# Nanobody substitutions at the interface with a YbgF trimerisation domain-containing protein

The target was a YbgF trimerisation domain-containing protein from Gammaproteobacteria.

Target sequence: MASANYTLKYMLAVFILSPLFAAAHSAHDPVKEIHKKDQTIATRQSEFDQLQYSGQKIENLQDQITAMESKILMIRNLMASDYPHIKEKMSKYSFDYIKSVEESLAQLKNTLQQTDTLLNQ

Starting nanobody, numbered sequentially like the target: QLQLVESGGGLVQPGGSLRLSCEASGFTVSDKFPYWYRQAPGKQRELVAFILTLGLTSYADSVKGRFTISRDNAKNTVYLQMNSLRPEDTAIYYCVTALREGGGRTPYWGKGTPVTVSS

Modelled complex:
């Protein structure tokens, strides 16, 4: 079995082989925008248990889902822009792209289950 | 008037295909991420598929690889392409979204379109 680092290198290379628009447009701070999505998600989560009505809860969950979707797509775009220097850029930003995507997908799955429960009432 | 209207259901043999449509009027589906649910006789409604605002999709495990959700924003319509249909896919299929109303979002369900998979 290949080592974890070797397997990760191949998975990243396959995932980011899209040839579009690298680096040339990197005037803004995309990691700061990703963290703004994290702030939105955290705020909505802290508010959720205090909401009284299912309509408010549905709106809160959908706001979280929208932010999670945006975050996932921003990270994908950042990985595509940083190719082939993904590891260097992850170190420069102090930001683990793979872990962040995995966490966001898990959050999205949980939030969708909560939404399904409310829609099915 | 805010409406969701499903169409495209019918009788089909196992292994066949159907394409369901959900046409929205009175609101835009691109920012409301519609859901497809189904309910078989005597069973609870179950989530089948949905498509998020930026195009991420999700499917129930029972339909992955056979069903595809898509959206045509110009026609304000969401589709469910159902391939390799099985008798257990027999159900009424509903399109649903949650729209802003008062102090939150309220679920709006279409009337449903029946799908029967039988020899």
């Amino acid at each position: 079995m290949a080592s974890a680092n070797y397997t990760l290198k191949y998975m990243l290379a396959v995932f980011i082989l899209s040839p579009l628009f690298a680096a040339a447009h990197s005037a803004h701070d995309p990691v700061k925008e990703i963290h703004k999505k994290d702030q939105t998600i955290a705020t909505r989560q802290s508010e959720f248990d205090q909401l009284q009505y299912s309509g408010q809860k549905i709106e809160n969950l959908q706001d979280q889902i929208t932010a999670m979707e945006s975050k996932i797509l921003m990270i994908r775009n950042l990985m595509a822009s940083d190719y082939p220097h993904i590891k260097e850029k992850m170190s420069k930003y102090s930001f683990d792209y793979i872990k962040s995507v995995e966490e966001s997908l898990a959050q999205l799955k949980n939030t969708l289950q909560q939404t399904d429960t409310l829609l099915n009432q | 008037q805010l409406q969701l209207v499903e169409s495209g259901g019918g009788l089909v043999q196992p292994g066949g295909s159907l394409r369901l449509s959900c046409e929205a009027s009175g609101f835009t589906v691109s920012d409301k991420f519609p859901y497809w649910y189904r309910q078989a006789p005597g069973k609870q409604r179950e989530l089948v598929a949905f498509i998020l605002t930026l195009g991420l999709t999700s499917y129930a495990d029972s339909v992955k690889g056979r069903f595809t959700i898509s959206r045509d924003n110009a026609k304000n319509t969401v589709y469910l392409q159902m391939n390799s249909l099985r008798p257990e896919d027999t159900a009424i299929y509903y399109c649903v979204t949650a729209l802003r109303e008062g102090g939150g979002r309220t679920p709006y369900w279409g009337k449903g379109t029946p799908v029967t998979v039988s020899s």

All structures and binding outcomes here were predicted from computer models, and none was measured.

## CDR3 and the helix around target Glu59

The first candidate, p.Arg105Tyr, was predicted to make the nanobody bind far worse than the starting design. In CDR3, Arg105 had lain against target Glu59 and formed a main-chain hydrogen bond with target Gly55. With tyrosine, no reliable binding orientation emerged, suggesting that a rigid ring was a poor replacement for the flexible, positive side chain.

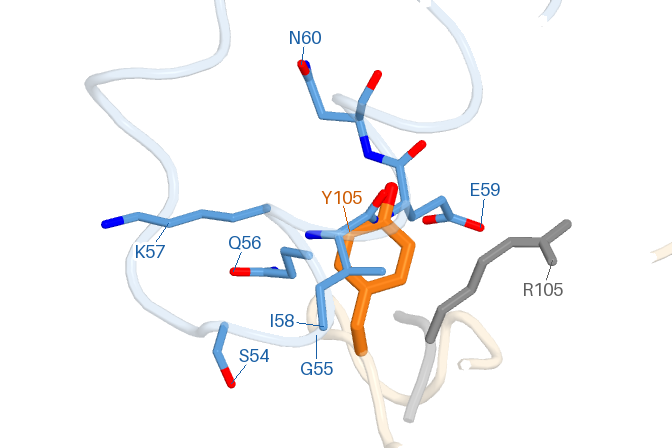
The p.Arg105Tyr variant is overlaid on the earlier pose near target Gly55, Ile58 and Glu59, with the old side chain gray, the new one orange and target residues blue. Each close-up shows one of several predicted models, with close polar atoms joined by dashes; some don't hold up in repeat predictions, and the text doesn't count them.

For predicted binding, p.Gly104Gln was detrimental. Binder Gly104 had only grazed target Gly55, Gln56 and Glu59. Glutamine made fuller contact with the first two, but binder Leu56 lost target Ile72, so the local gain may have come at the expense of fit elsewhere.

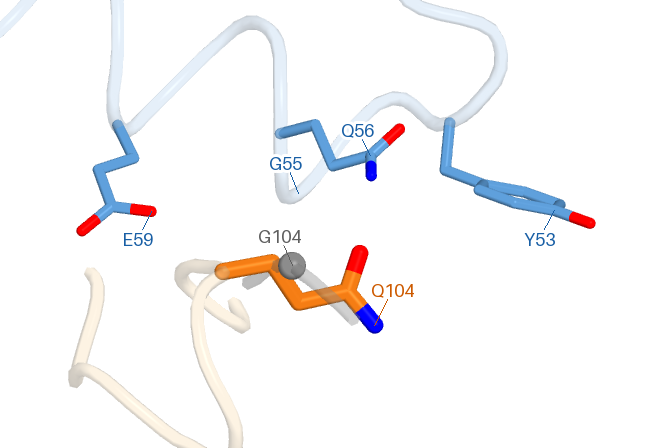
Substitution p.Gly104Gln is shown with target Tyr53, Gly55, Gln56 and Glu59.

For the p.Ala98Leu candidate, the modelled interface bound about as well as before. Leucine in CDR3 reached target Ile58 and Gln62, which alanine had hardly met, and binder Arg45 and Arg105 gained contacts. However, binder Tyr35 lost target Leu119, and binder Pro107 lost target Ile58. These changes apparently cancelled out, and the starting design remained the running best.

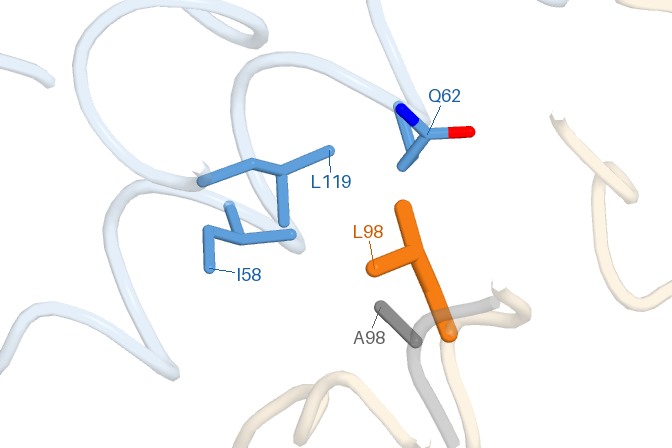
Substitution p.Ala98Leu is shown with target Ile58, Gln62 and Leu119.

## CDR1 and the surrounding hydrophobic contacts

The p.Phe33Ile candidate outperformed the running best in predicted binding and was carried forward. In CDR1, phenylalanine had rested against target Gln62 and Ile65, whereas isoleucine held only Gln62 in this model. Meanwhile, binder Arg105 gained contact with target Gln62 and salt bridges to Glu59 and Asp63. The smaller hydrophobic residue may have let CDR3 settle against the helix.

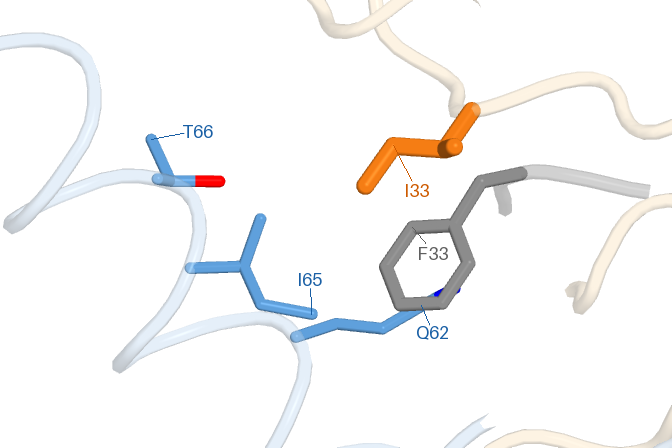
Substitution p.Phe33Ile is shown with target Gln62, Ile65 and Thr66.

Substitution p.Pro107Tyr was predicted to be a large setback. Binder Pro107 had nestled against target Ile58 and Leu119, and the tyrosine variant could not be placed with confidence. Proline is compact and restricts the backbone, so either added bulk or an altered CDR3 shape could have been responsible.

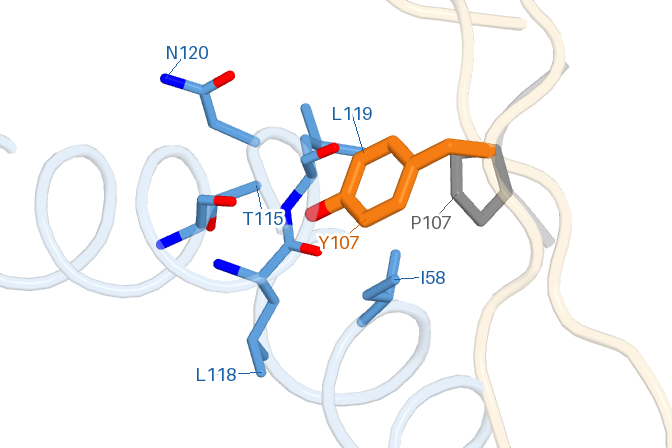
The p.Pro107Tyr variant is overlaid on the earlier pose near target Ile58, Thr115 and Leu119.

With p.Leu52His, the nanobody was expected to bind much less strongly. In CDR2, Leu52 had sat against target Ile65, Glu69 and Leu108. Histidine yielded no dependable complex, plausibly because its polar ring suited this largely hydrophobic patch poorly.

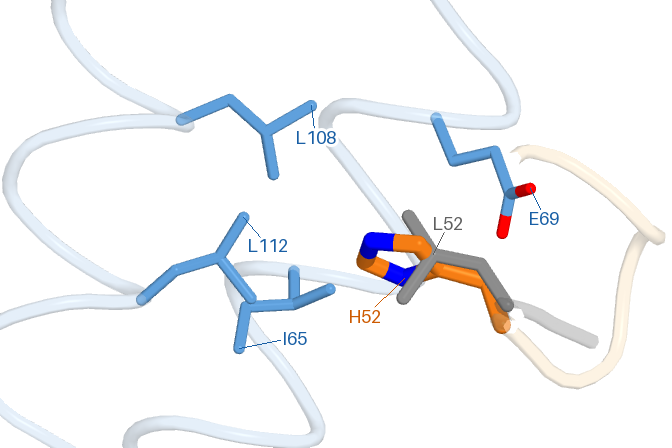
Substitution p.Leu52His is shown with target Ile65, Glu69, Leu108 and Leu112.

Substitution p.Lys32Asn was predicted to make the nanobody bind better, and it joined Ile33 in the running best. Lysine at this CDR1 position had made no lasting target contact, while asparagine brushed target Gln62. Binder Arg105 gained contact with target Ile58 but gave up its hydrogen bond to Gln62 and its salt bridges to Glu59 and Asp63. The contacts did not clearly explain the gain, though they suggested that those salt bridges were dispensable.

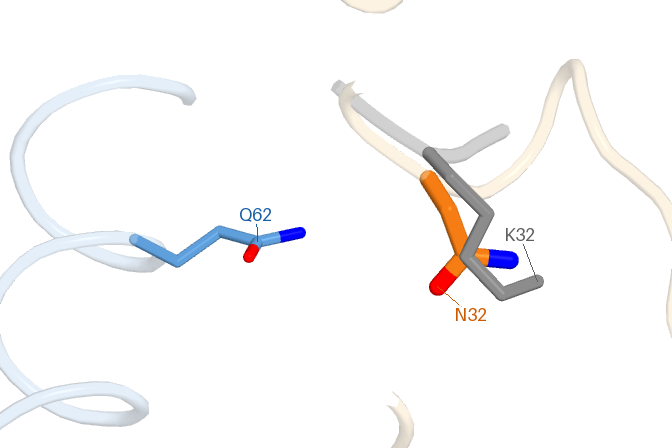
Substitution p.Lys32Asn is shown with target Gln62.

For modelled binding, p.Tyr35Met was detrimental. Both side chains at this CDR1 position contacted target Leu119, and binder Arg105 even gained a hydrogen bond to target Gln62. No lost contact accounted for the decline, although a broad ring may have covered the leucine better than a flexible chain.

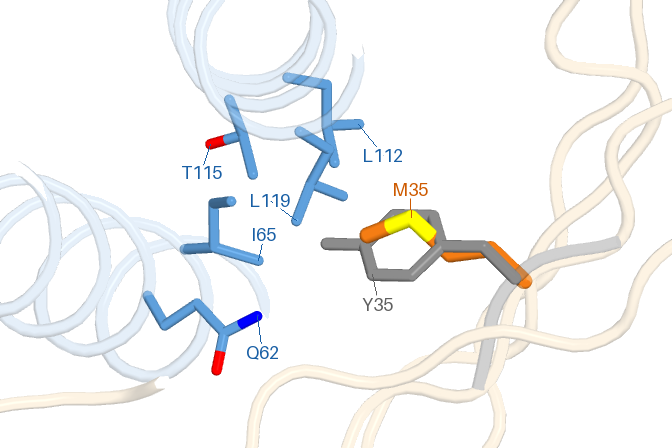
Substitution p.Tyr35Met is shown with target Ile65, Leu112, Thr115 and Leu119.

For the p.Pro34Met candidate, computed binding was essentially unchanged. Neither residue at this CDR1 position engaged the target steadily, although both neighbours in the sequence did. The running best kept its proline.

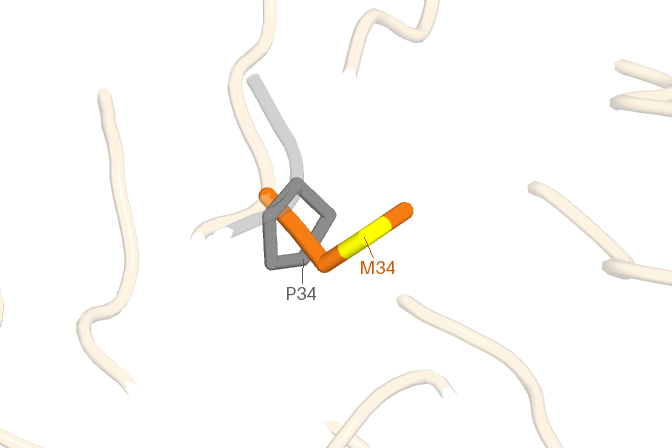
Substitution p.Pro34Met is shown with no target residue near enough to draw.

## Around target Glu59, Glu69 and Leu119

The p.Arg100Ser candidate paralleled the running best in predicted binding and was not retained. In CDR3, the salt bridge from Arg100 to target Glu59 gave way to a faint serine contact, while binder Leu54 picked up target Phe21. The salt bridge may have contributed little, as is common when water competes for charged groups.

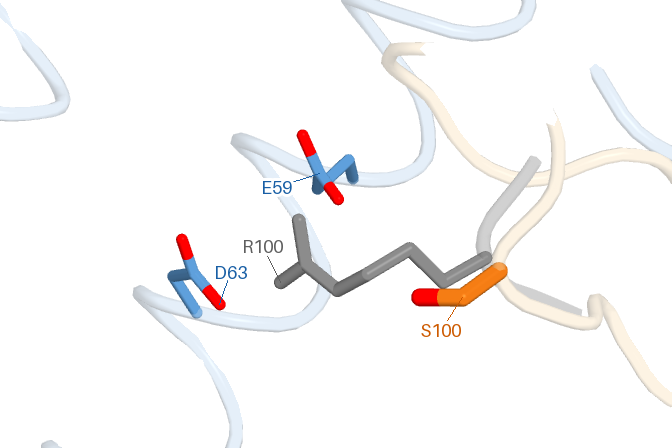
Substitution p.Arg100Ser is shown with target Glu59 and Asp63.

Substitution p.Leu54Val was a major predicted setback. In CDR2, Leu54 had spanned target Glu69, Ser70 and Leu73 while its backbone hydrogen-bonded to Glu69. Valine kept only the packing against Glu69. Binder Gly55 and Leu56 also lost their backbone bonds to that glutamate, and binder Leu52 lost target Ile65. Being shorter and branched nearer the backbone, valine probably disturbed the turn that held the carboxylate.

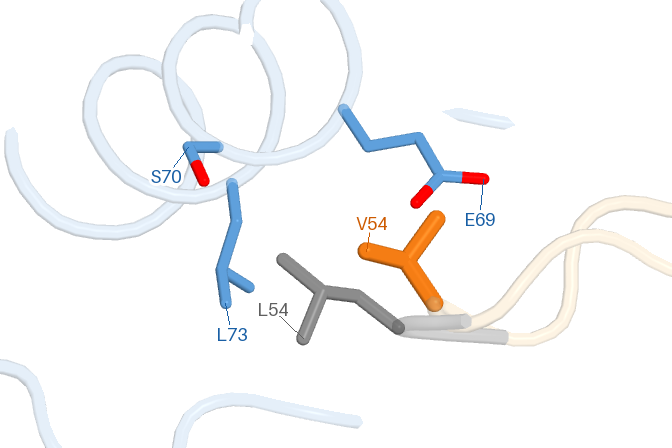
Substitution p.Leu54Val is shown with target Glu69, Ser70 and Leu73.

When p.Arg105Tyr was introduced again, now alongside Asn32 and Ile33, the nanobody was expected to bind far less strongly. Here arginine had stretched across target Ile58, Glu59 and Gln62 while bonding through its backbone to target Gly55. Tyrosine again left the binding orientation uncertain, so the CDR1 changes had not made it acceptable.

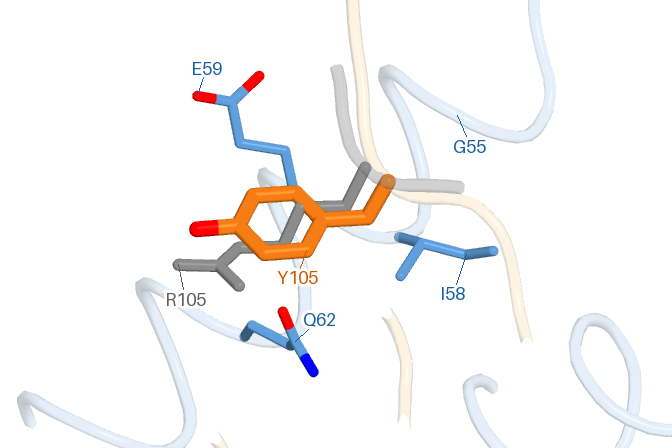
Substitution p.Arg105Tyr is shown with target Gly55, Ile58, Glu59 and Gln62.

Substitution p.Gly104Ser was predicted to leave binding about the same and was not kept. Where glycine had made only glancing contacts, serine hydrogen-bonded to the backbone of target Gly55 and Gln56, and its own backbone bonded to target Glu59. Binder Leu56 also reached target Leu73, and binder Arg100 paired with target Asp63. The new polar bonds may merely have replaced bonds to water.

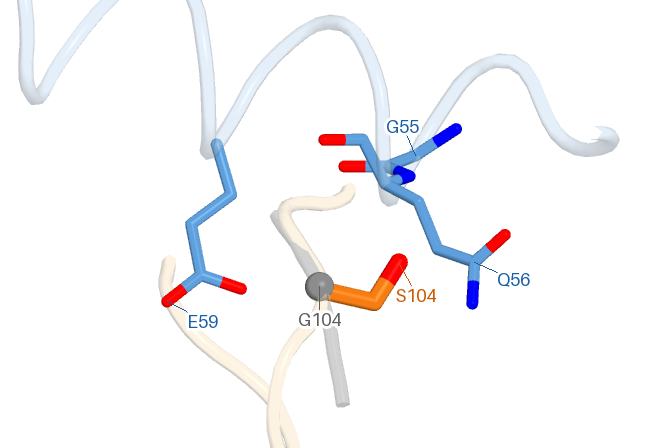
Substitution p.Gly104Ser is shown with target Gly55, Gln56 and Glu59.

For computed binding, p.Tyr35Leu was detrimental. Like methionine, leucine preserved the contact with target Leu119 while binder Arg105 gained a hydrogen bond to target Gln62. The shared decline suggested that hydrophobicity alone was insufficient here and that tyrosine's shape or hydroxyl mattered.

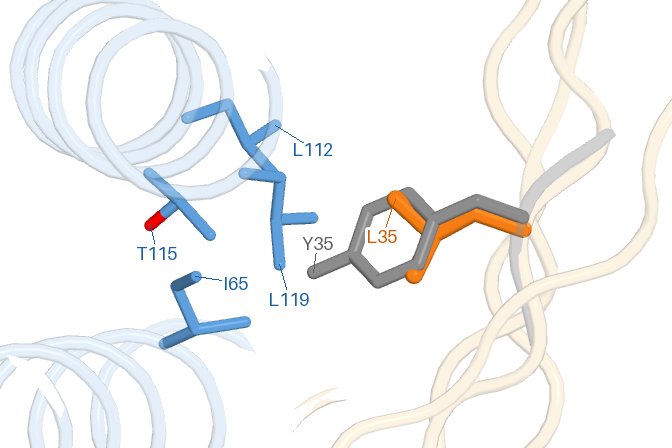
Substitution p.Tyr35Leu is shown with target Ile65, Leu112, Thr115 and Leu119.

For the p.Gly104His candidate, the modelled interface bound much as before, and glycine stayed. Histidine lay more closely against target Gly55 and Gln56 and made a backbone hydrogen bond to target Glu59. Because this ring was tolerated, size alone could not explain the earlier decline with glutamine.

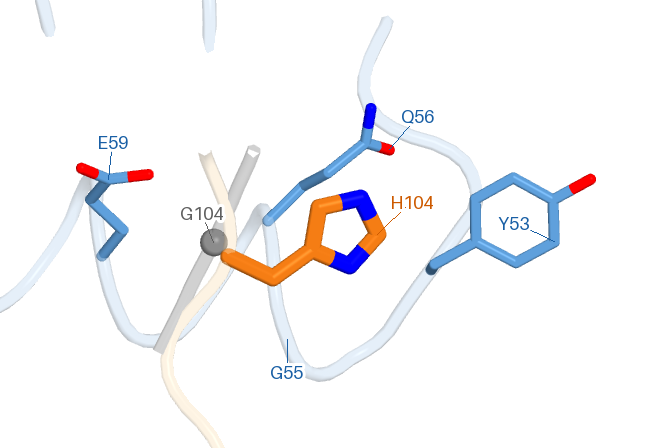
Substitution p.Gly104His is shown with target Tyr53, Gly55, Gln56 and Glu59.

The p.Arg105Thr candidate greatly underperformed the running best in predicted binding. Threonine preserved the main-chain bond to target Gly55 and added hydrogen bonds of its own, but no longer reached target Ile58 or Gln62. Binder Ile33 also lost target Gln62, and a new salt bridge from binder Arg100 to target Asp63 did not compensate. Arginine's reach, perhaps with its charge, seemed to matter.

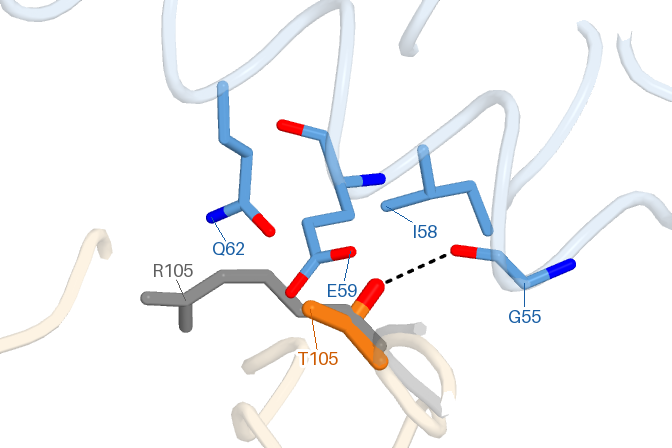
Substitution p.Arg105Thr is shown with target Gly55, Ile58, Glu59 and Gln62.

Substitution p.Arg105Trp was predicted to be a severe setback. Arginine had lain along target Ile58, Glu59 and Gln62, whereas tryptophan produced no trustworthy arrangement. Together with tyrosine and threonine, it suggested that neither bulk nor hydrogen bonding could replace a long, flexible, positive side chain beside this acidic stretch.

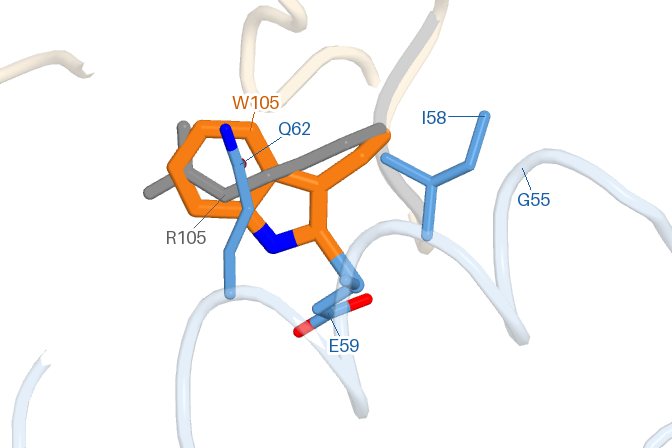
Substitution p.Arg105Trp is shown with target Gly55, Ile58, Glu59 and Gln62.

## The edge and centre of the CDR2 contact

With p.Ser58Gly, the nanobody was expected to bind more strongly, and this candidate became the running best. Binder Ser58 had lacked a stable target contact, while glycine lightly met Met11 in a target loop. Nearby, binder Leu56 gained contact with target Leu73. Removing the side chain may have given CDR2 room or flexibility to settle, though the same Leu73 contact had appeared with p.Gly104Ser without a net benefit.

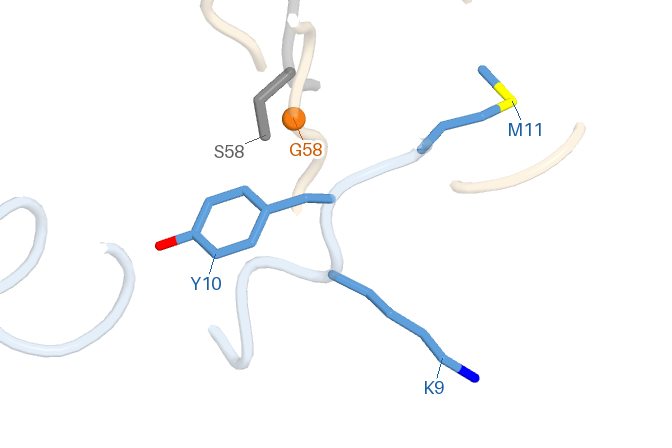
Substitution p.Ser58Gly is shown with target Lys9, Tyr10 and Met11.

Substitution p.Leu52Arg was predicted to make the nanobody bind far worse. Arginine formed a salt bridge with target Glu69 and a hydrogen bond to Thr66, but lost leucine's contact with target Leu108. The nanobody shifted and met target Tyr6 and Tyr10, while binder Ile33 left target Gln62 and Ile65, and binder Thr53 lost its backbone bond to target Glu69. As with histidine, a polar group seemed unable to fill leucine's hydrophobic role.

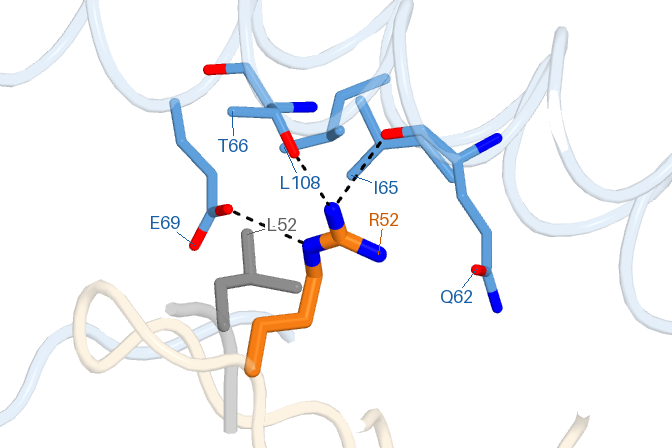
Substitution p.Leu52Arg is shown with target Ile65, Thr66, Glu69 and Leu108.

## The interface as a whole

The best design overall carried p.Lys32Asn + p.Phe33Ile + p.Ser58Gly. Its interface was modelled with confidence, and its predicted binding was far better than that of the starting design.

Final sequence: QLQLVESGGGLVQPGGSLRLSCEASGFTVSDNIPYWYRQAPGKQRELVAFILTLGLTGYADSVKGRFTISRDNAKNTVYLQMNSLRPEDTAIYYCVTALREGGGRTPYWGKGTPVTVSS

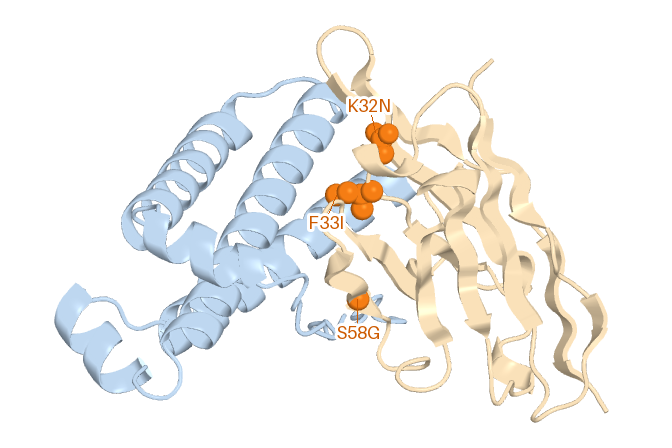
The final complex is shown with the target pale blue, the binder pale orange and the side chains that differ from the start as orange spheres.

In CDR2, the predictions favored a backbone turn, from binder Thr53 to Leu56, hydrogen-bonded to target Glu69. Around it, binder Leu52, Leu54 and Leu56 covered target Ile65, Ile72, Leu73 and Leu108. Polar or charged replacements at position 52 and the shorter valine at 54 were strongly disfavored.

In CDR3, they favored a long, flexible arginine at 105 along target Ile58, Glu59 and Gln62, and a compact proline at 107. Aromatic replacements at either position, and threonine at 105, were changes to avoid. Against target Leu119, binder Tyr35 was preferred over methionine or leucine. Binder Tyr37, Arg45, Phe50 and Trp109 also engaged the target helix from Leu112 to Asn120, but were never varied.

The predicted gains came from smaller binder residues beside these anchors: asparagine at 32, glycine at 58, and isoleucine at 33, which met both target Gln62 and Ile65 in the final model. Adding contacts at binder positions 98 and 104 brought no advantage, and extra hydrogen bonds or salt bridges did not make up for lost packing at 52 or 105.